# Minibinder interactions with an FGGY carbohydrate kinase domain

The target was the carbohydrate kinase FGGY C-terminal domain-containing protein from Betaproteobacteria.

Target sequence: MAASVPDSDGVCLVPAFAGLGAPQWNPKARGSMFGITRGTTRAHIARAAMDAIAHQVTDVLDAMRKDAGVPLTNLRVDGGASTNNVLMQTQADLLGICVVRPKMLETTALGVAYLAGLAVGFWSGVDELKQHWQVDAVFERSITNELVNNRRDEWLRAVSAVEYWSNSKG

Starting minibinder sequence: SSERDEELAEVLEEVVEIFSDYLDSDYLEVYLYYYDEYGEEPGRLSPRARRMFEQQRRSTRAMIEVYEDLIDELR

Computed backbone of the complex, before any changes:
Amino acid sequence: MAASVPDSDGVCLVPAFAGLGAPQWNPKARGSMFGITRGTTRAHIARAAMDAIAHQVTDVLDAMRKDAGVPLTNLRVDGGASTNNVLMQTQADLLGICVVRPKMLETTALGVAYLAGLAVGFWSGVDELKQHWQVDAVFERSITNELVNNRRDEWLRAVSAVEYWSNSKG
Amino acid sequence: SSERDEELAEVLEEVVEIFSDYLDSDYLEVYLYYYDEYGEEPGRLSPRARRMFEQQRRSTRAMIEVYEDLIDELR
């Protein structure tokens, strides 16, 4: 459904149902949806939900980059969301770093097994762990910086509207 | 429920499914970050980054609960 449209056609979902985390840290914020028109379809709403995930992850990682000063070059995602190619591509576009999907279907369980192996000395180190995780796909930024900036600006305007609503004098 | 109620329930189910898949996912940046950037050990997200992601996930769980309750009422 969400993948059947090229974008959300201006629909923006801010899923602030328990407030906004970093960088806003606003517990008064509430979930909102903006940009609905007569042309809005189920597919556009579903796409807006997918886009919101990518934007929220971007917001957190951008805040971490700014605060820590430590560069991020890759993001590995496993589990259910990693099977959604449109979401992975959107994430890579917005972050401007590679998003990596591992080849293993149960990568979360395998990751836990690898960490357990480190704890009991089964693995010699990080390099051995890397050898066991095979890559299924790598997603790189595929759109212009201008388009990314426009999409980020639209998201941040929506977040600002949510904050304005939460902080109104009422 | 009416036909319009069922159409709304279907949209909410799609949204719930998308966010549930996100909650079932692990963003293992910590493993790749150390592996690809520093060439040493898989790192973990800092405690600060983990708190940031946890707040986002808490908001997502709250949304899922609200939408699931609404879906039940529509059907």

All structures and effects on binding described here were computed, and none was measured.

## The central loop and second helix

Assuming the binder acquired L32I, its complex with the target was predicted to be more stable than the starting one. In the binder's central loop, Leu32 had grazed target Asn74, whereas Ile32 grazed target Val126. Such marginal contacts did not explain the gain, although packing changed elsewhere, with binder Tyr35 reaching target Ala119 and binder Met52 reaching target Met64. This design became the template, the best design so far and the basis for further mutations.

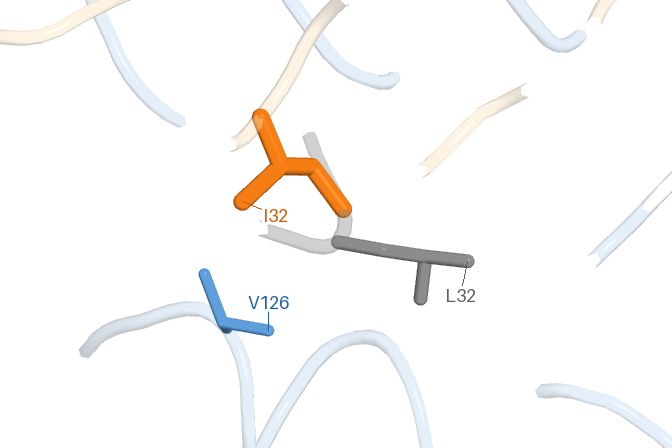
L32I beside target Val126, with the old binder overlaid on the new pose, the old side chain gray, the new one orange and the target blue. In every panel, a dashed line is a polar contact in that particular model; the text goes by what most predictions agree on, which may be fewer bonds.

The Y35I+M63G variant was predicted to bind more weakly than the template and was set aside. Binder Tyr35 had lain against target Leu115, Leu118 and Ala119 and hydrogen-bonded to the Ala119 backbone, while Ile35 kept no consistent contact. In the binder's second helix, Gly63 gave up most of methionine's contact with target Phe17. Either loss of nonpolar packing could have been responsible.

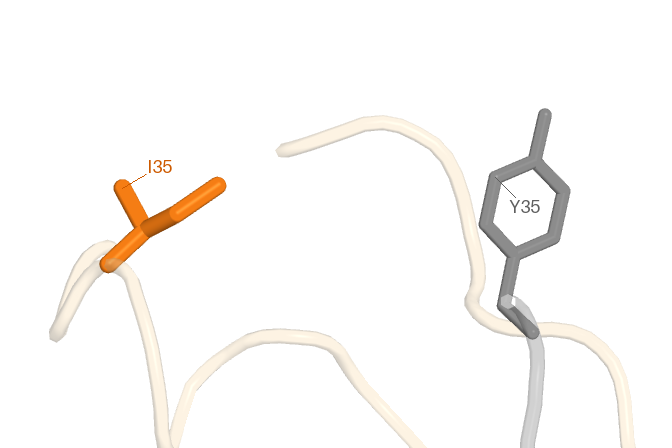
Y35I, with the old binder overlaid on the new pose and no target residue near enough to draw.

The main finding for M52I+F53D was that it strengthened the modelled interaction. In the second helix, Ile52 retained methionine's contacts with target Ala22 and Val60 and exchanged Ala63 and Met64 for Gly21. Binder Asp53 met target Val60, as phenylalanine had. Aspartate is an unlikely partner for valine, so the benefit may have come from Ile52 or from an accompanying shift in pose, which brought binder Tyr27 against target Ile53 and Ala81. Both mutations entered the template.

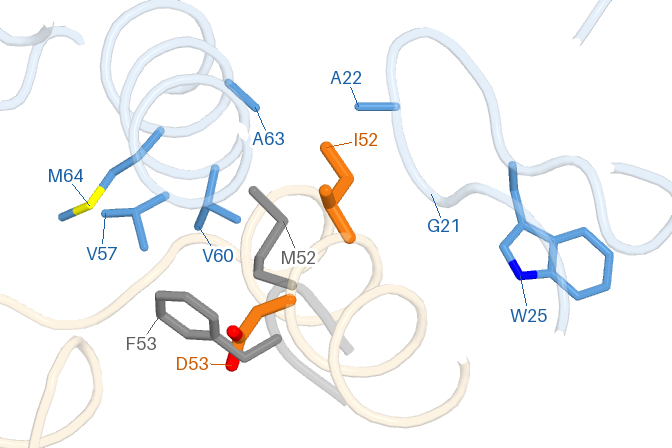
M52I+F53D among target Gly21, Ala22, Val60, Ala63 and Met64.

On this prediction, Y33T would make binding weaker, and it was not retained. Binder Tyr33 had only skimmed target Pro71 and Thr73. Threonine at this loop position rested against target Thr73 and hydrogen-bonded to both Thr73 and Asn74, while binder Ile32 gained contact with target Leu72. These apparently useful additions did not account for the decline.

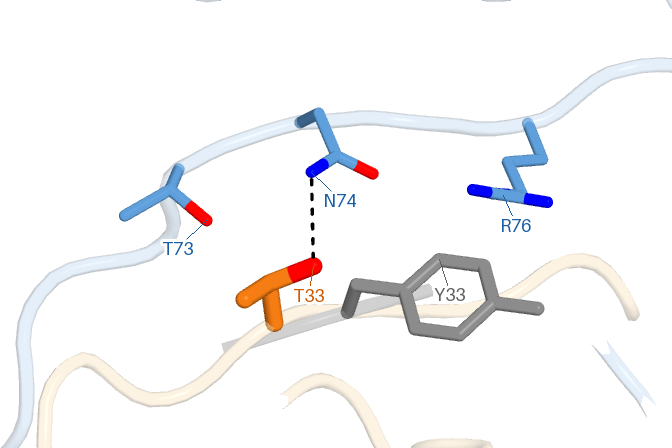
Y33T near target Thr73, Asn74 and Arg76.

## The first helix and adjoining loop

With E7N+S25Y in the binder, the complex was expected to be far less stable, so the template stood. In the first helix, Asn7 hydrogen-bonded to target Arg42 but lacked glutamate's complementary charge. In the loop, Ser25 had bonded to the backbone of target Gly80 and Ala81. Tyrosine instead reached target Ile53, Val57, Val77, Ala81 and Met88 and bonded to Gln91. Binder Tyr27 lost contact with target Ile53 and Val77, suggesting that the two rings competed for one pocket.

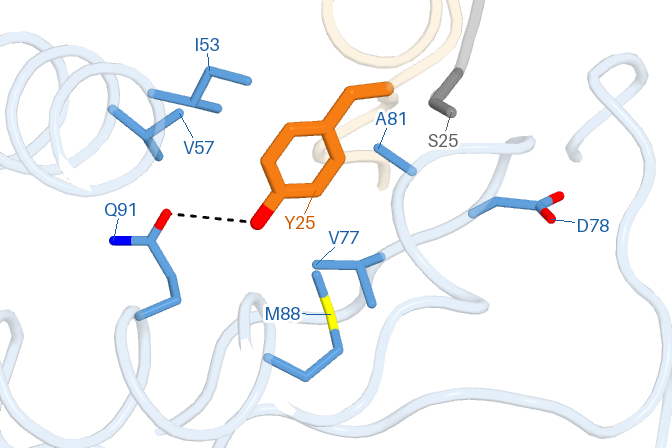
S25Y among target Ile53, Val57, Val77, Ala81, Met88 and Gln91.

Weaker binding than the template's was predicted for the E7R+S25G variant, which was dropped. Binder Arg7 still lay against target Arg42, now pairing like charges. Binder Gly25 only brushed target Gly79 and lacked serine's hydrogen bonds to Gly80 and Ala81. Both replacements of Ser25 were consistent with a need for a small hydroxyl group there, but each also came with the loss of Glu7.

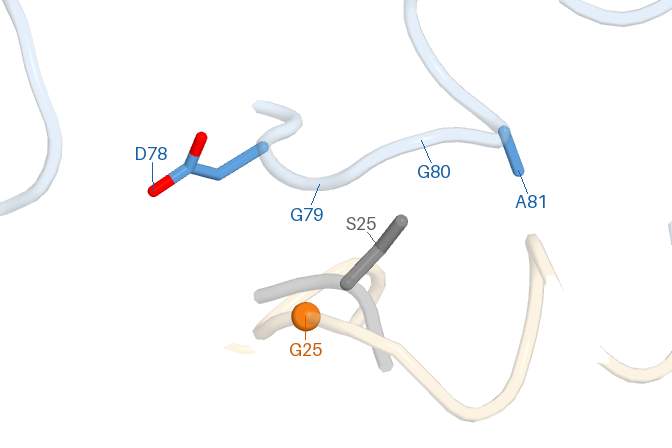
S25G beside target Asp78, Gly79, Gly80 and Ala81.

## The second helix and the loop leading into it

The finding for R58Q was that it left the predicted interaction essentially unchanged. Arginine and glutamine both rested against target Ala18 from the second helix, a contact that presumably needed only the aliphatic portion common to both. The template kept Arg58.

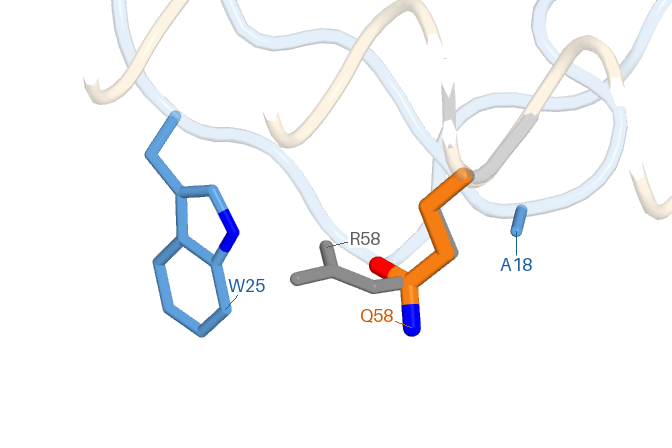
R58Q near target Ala18 and Trp25.

As modelled, E40Q+L45M would make binding much weaker, and neither loop mutation was kept. Binder Glu40 had contacted target Thr73 and hydrogen-bonded to Asn74, whereas Gln40 found no lasting partner. Binder Leu45 had packed against target Val60, but Met45 only grazed Met64. Binder Ile18 and Tyr22 also lost their packing on target Met50 and Val57, respectively, suggesting that the disturbance spread to the first helix.

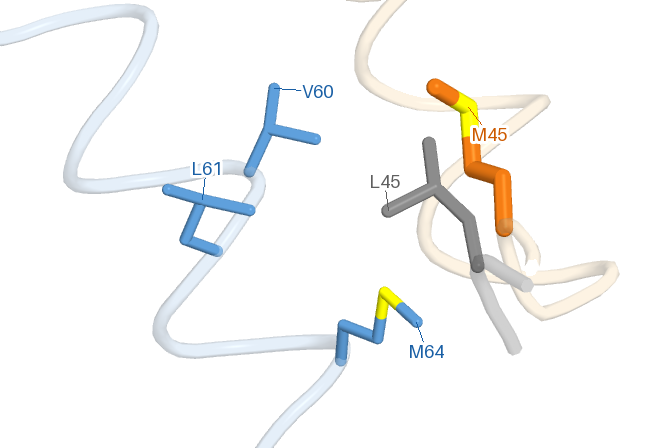
L45M near target Val60, Leu61 and Met64.

Assuming the binder took on A49M+S59N, the computed complex would be far less stable. In the second helix, Ser59 had fitted against target Ala16 and Ala18 and hydrogen-bonded to the backbone of Ala18 and Gly19. The longer asparagine made only glancing contact with that target loop. Binder Met49 kept alanine's contact with target Met64 but traded Val60 for Asp67. The lost hydrogen bonds were a plausible cause, though not an isolated one, and the template was unchanged.

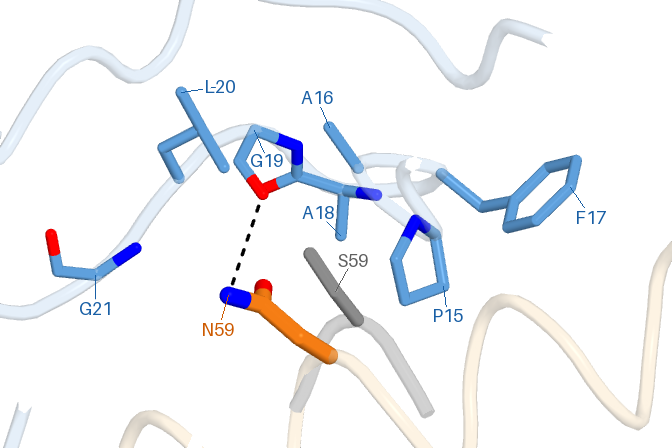
S59N beside the target loop from Pro15 to Gly21.

The R58F+S59D variant was expected to bind far more weakly than the template and was discarded. Binder Phe58 lay against target Ala18, as arginine had. Binder Asp59 kept a hydrogen bond to the Ala18 backbone but lost serine's bond to target Gly19 and its contact with Ala16. Placing a larger, charged group against this loop may have been costly, although a contribution from Phe58 could not be excluded.

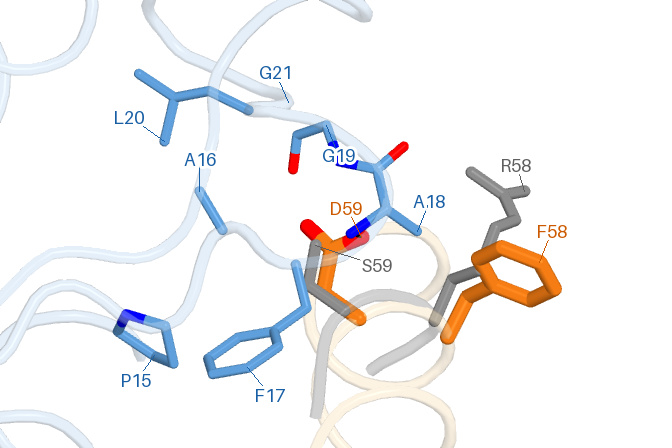
R58F+S59D beside the target loop from Pro15 to Gly21.

The key result for S46T was that it greatly weakened the predicted interaction. Just before the second helix, binder Ser46 had touched and hydrogen-bonded to target Asp67. Threonine, despite retaining a hydroxyl, held no persistent contact. The pose shifted, and binder Tyr22, Ser25 and Tyr27 each lost an interaction. The added methyl group may have been incompatible with the local loop geometry, and Ser46 was retained.

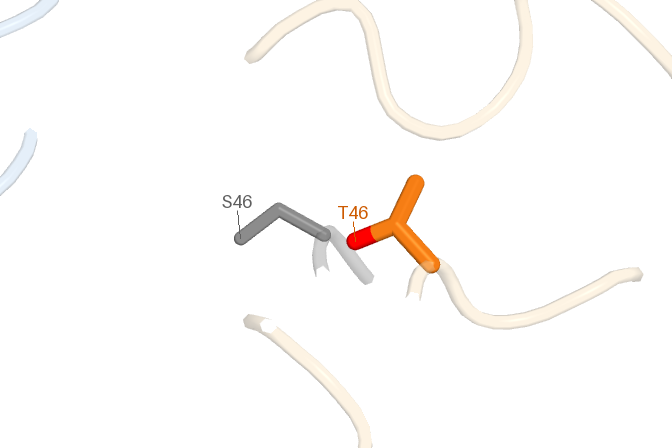
S46T, with the old binder overlaid on the new pose and no target residue within drawing range.

By this prediction, Y35H+M63I would weaken binding, and it was not adopted. Binder Tyr35 no longer had a consistent contact in this template, and histidine merely brushed target Pro71. In the second helix, Ile63 packed against target Pro15 in place of methionine's partner, Phe17. As with the glycine design, this suggested that methionine's reach to the aromatic ring was useful, although both designs also altered position 35.

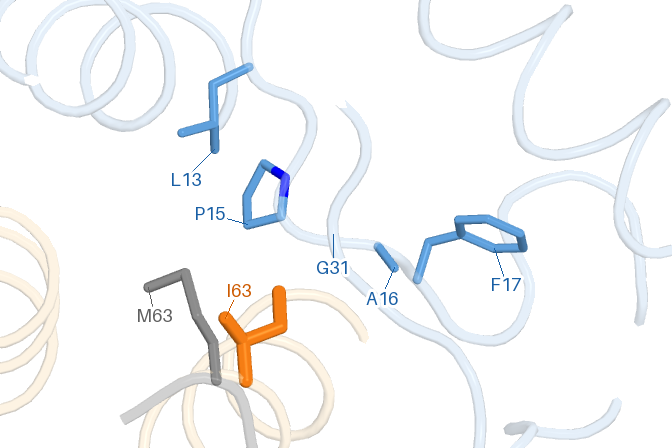
M63I near target Leu13, Pro15, Ala16 and Phe17.

With Q56R+S59T introduced, the complex was predicted to be much less stable, and the template stood. Binder Arg56 formed a salt bridge with target Asp59 but gave up glutamine's hydrogen bond to the backbone of target Gln56. Binder Thr59 touched target Ala16 and made neither of serine's backbone bonds. Asparagine, aspartate and threonine had thus each lost the bond to target Gly19 in a design that fared far worse, implicating Ser59 even though it was never mutated alone.

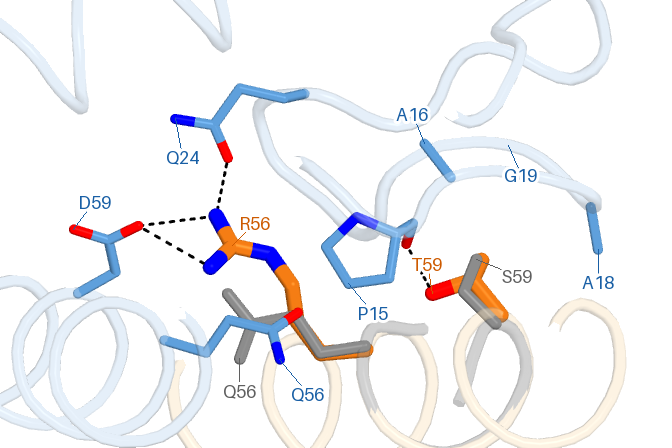
Q56R+S59T among target Ala16, Ala18, Gly19, Gln56 and Asp59.

The G43L+T60Q variant was predicted to bind more strongly than the template. Binder Gly43 had no regular partner, whereas leucine reached from the loop to the nonpolar side chain of target Met64. In the second helix, Thr60 had scarcely reached target Pro15 and Gln56, and the longer glutamine hydrogen-bonded to the latter. Either new interaction could have supplied the gain, and both mutations were carried into the template.

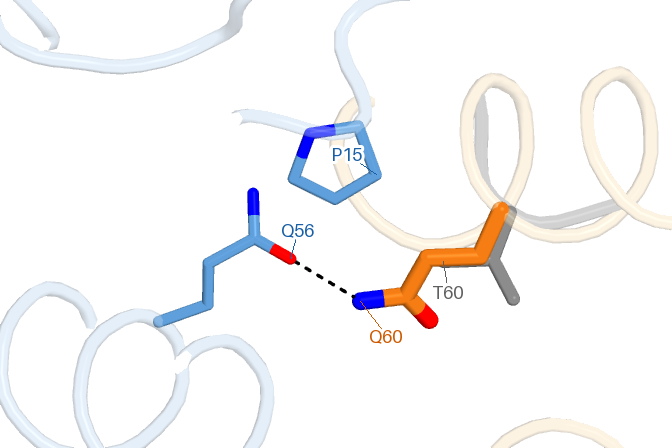
T60Q near target Pro15 and Gln56.

## Backbone pairing and the flanking helices

The result for D26Q was a weaker modelled interaction. In the loop after the first helix, binder Asp26 had made a backbone-to-backbone hydrogen bond with target Asp78, leaving two negative charges close together. Glutamine preserved the bond, removed the like-charge pair and packed against Asp78. These local changes did not explain the outcome, and the one contact lost lay elsewhere, between binder Ile32 and target Val70. The template kept Asp26.

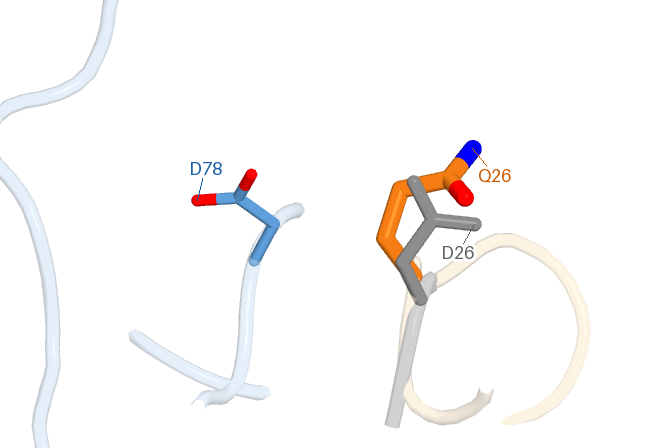
D26Q beside target Asp78.

On this prediction, Y33T+Y67F would make little difference to binding, and it was not carried forward. Binder Thr33 kept the hydrogen bonds to target Thr73 and Asn74, which ran through the binder's backbone. In the second helix, Phe67 met target Phe17 as tyrosine had, suggesting that the hydroxyl was dispensable. Because Y33T alone had been unfavorable earlier, its effect may have depended on the template or been offset by Y67F.

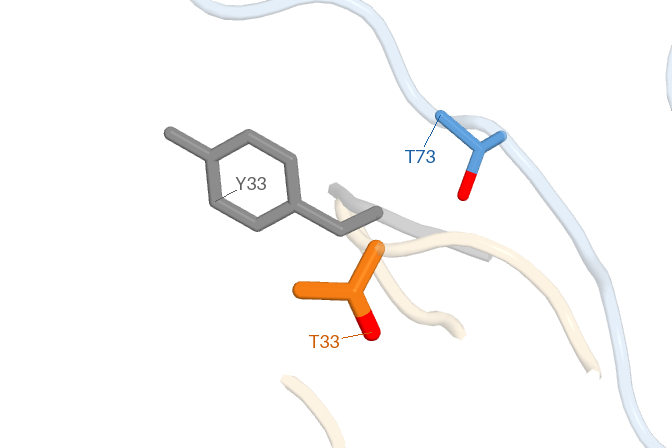
Y33T beside target Thr73.

Assuming the binder acquired Q55S+Q56N, the complex was expected to be about as stable as before, and the template was kept. In the second helix, Gln55 had hydrogen-bonded to target Trp25 and the Ala18 backbone. Serine covered less of that target loop but still touched Trp25 and bonded to the Gly21 backbone. Binder Asn56 bonded to target Gln56, replacing glutamine's bond to that residue's backbone. The shorter polar side chains apparently found adequate substitute interactions.

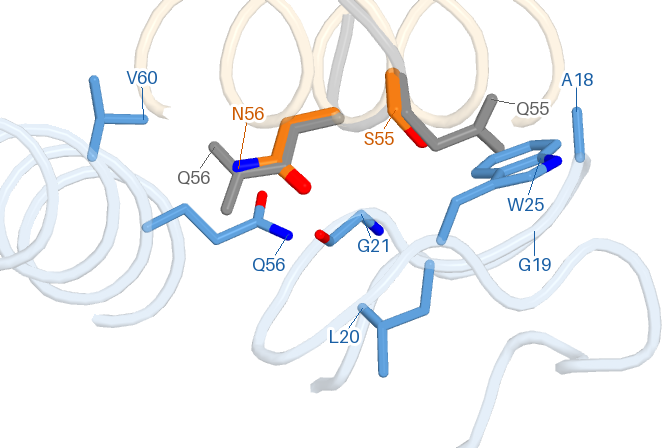
Q55S+Q56N among target Ala18, Gly21, Trp25 and Gln56.

The F19I variant was predicted to show weaker binding than the template and was not retained. From the first helix, binder Phe19 had spanned target Pro15, Ala49 and Ile53, whereas isoleucine only grazed Ile53. The smaller, branched side chain probably could not fill this hydrophobic patch, and a new contact between binder Met63 and target Leu13 evidently did not compensate.

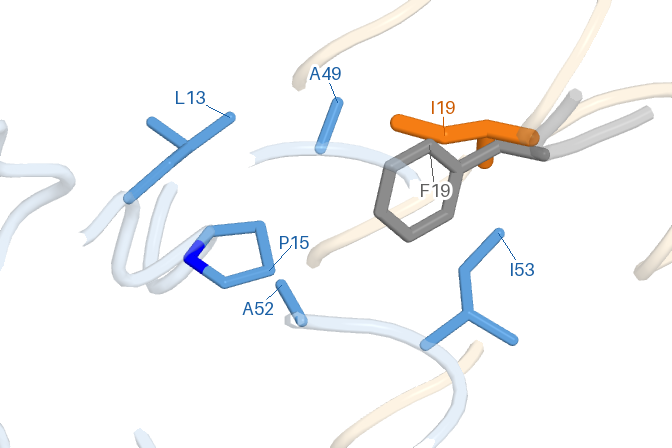
F19I among target Leu13, Pro15, Ala49, Ala52 and Ile53.

## The interface as a whole

The best design carried L32I+G43L+M52I+F53D+T60Q. It was predicted to bind far better than the starting design, and its interface was modelled with confidence.

Final minibinder sequence: SSERDEELAEVLEEVVEIFSDYLDSDYLEVYIYYYDEYGEEPLRLSPRARRIDEQQRRSQRAMIEVYEDLIDELR

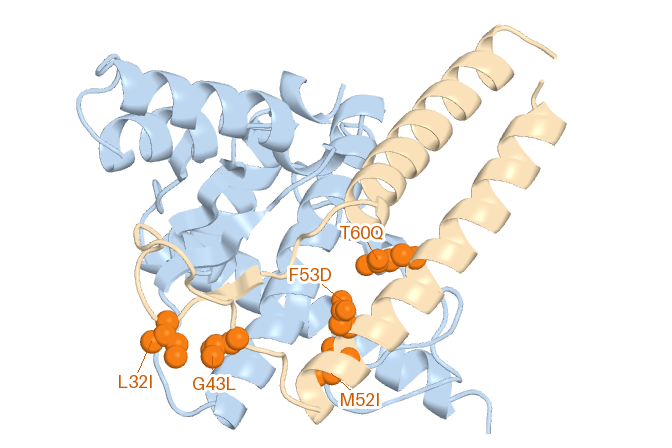
The final complex, with the target pale blue, the binder pale orange and side chains that differ from the start shown as orange spheres.

The predictions favored a binder that covered the target's nonpolar patches with side chains of sufficient reach. Binder Phe19 spanned target Pro15, Ala49 and Ile53, and binder Tyr27, never itself mutated, occupied the pocket around target Val57, Val77 and Met88. Binder Leu43 and Leu45 covered target Met64, binder Ile52 met target Ala22 and Val60, and binder Met63 and an aromatic residue at position 67 lay against target Phe17. Isoleucine was preferred to leucine at binder position 32, while Asp53 was favored only as part of a pair.

Among polar contacts, the predictions favored serine at binder positions 25, 46 and 59, bonding respectively to the target's Gly80 and Ala81 backbone, to Asp67, and to the Ala18 and Gly19 backbone. Only Ser46 was tested in isolation. The favored design also placed binder Glu7 beside target Arg42 and bonded binder Gln60 to target Gln56. Binder positions 55, 56 and 58 tolerated shorter, neutral polar side chains.

The changes to avoid, on these predictions, were replacing the three serines, shortening the side chains at binder positions 19 and 63, crowding Tyr27 with a second ring, and exchanging Glu40 and Leu45 together. An added hydrogen bond, a new salt bridge or the removal of a like-charge pair was not in itself a reliable sign of stronger predicted binding.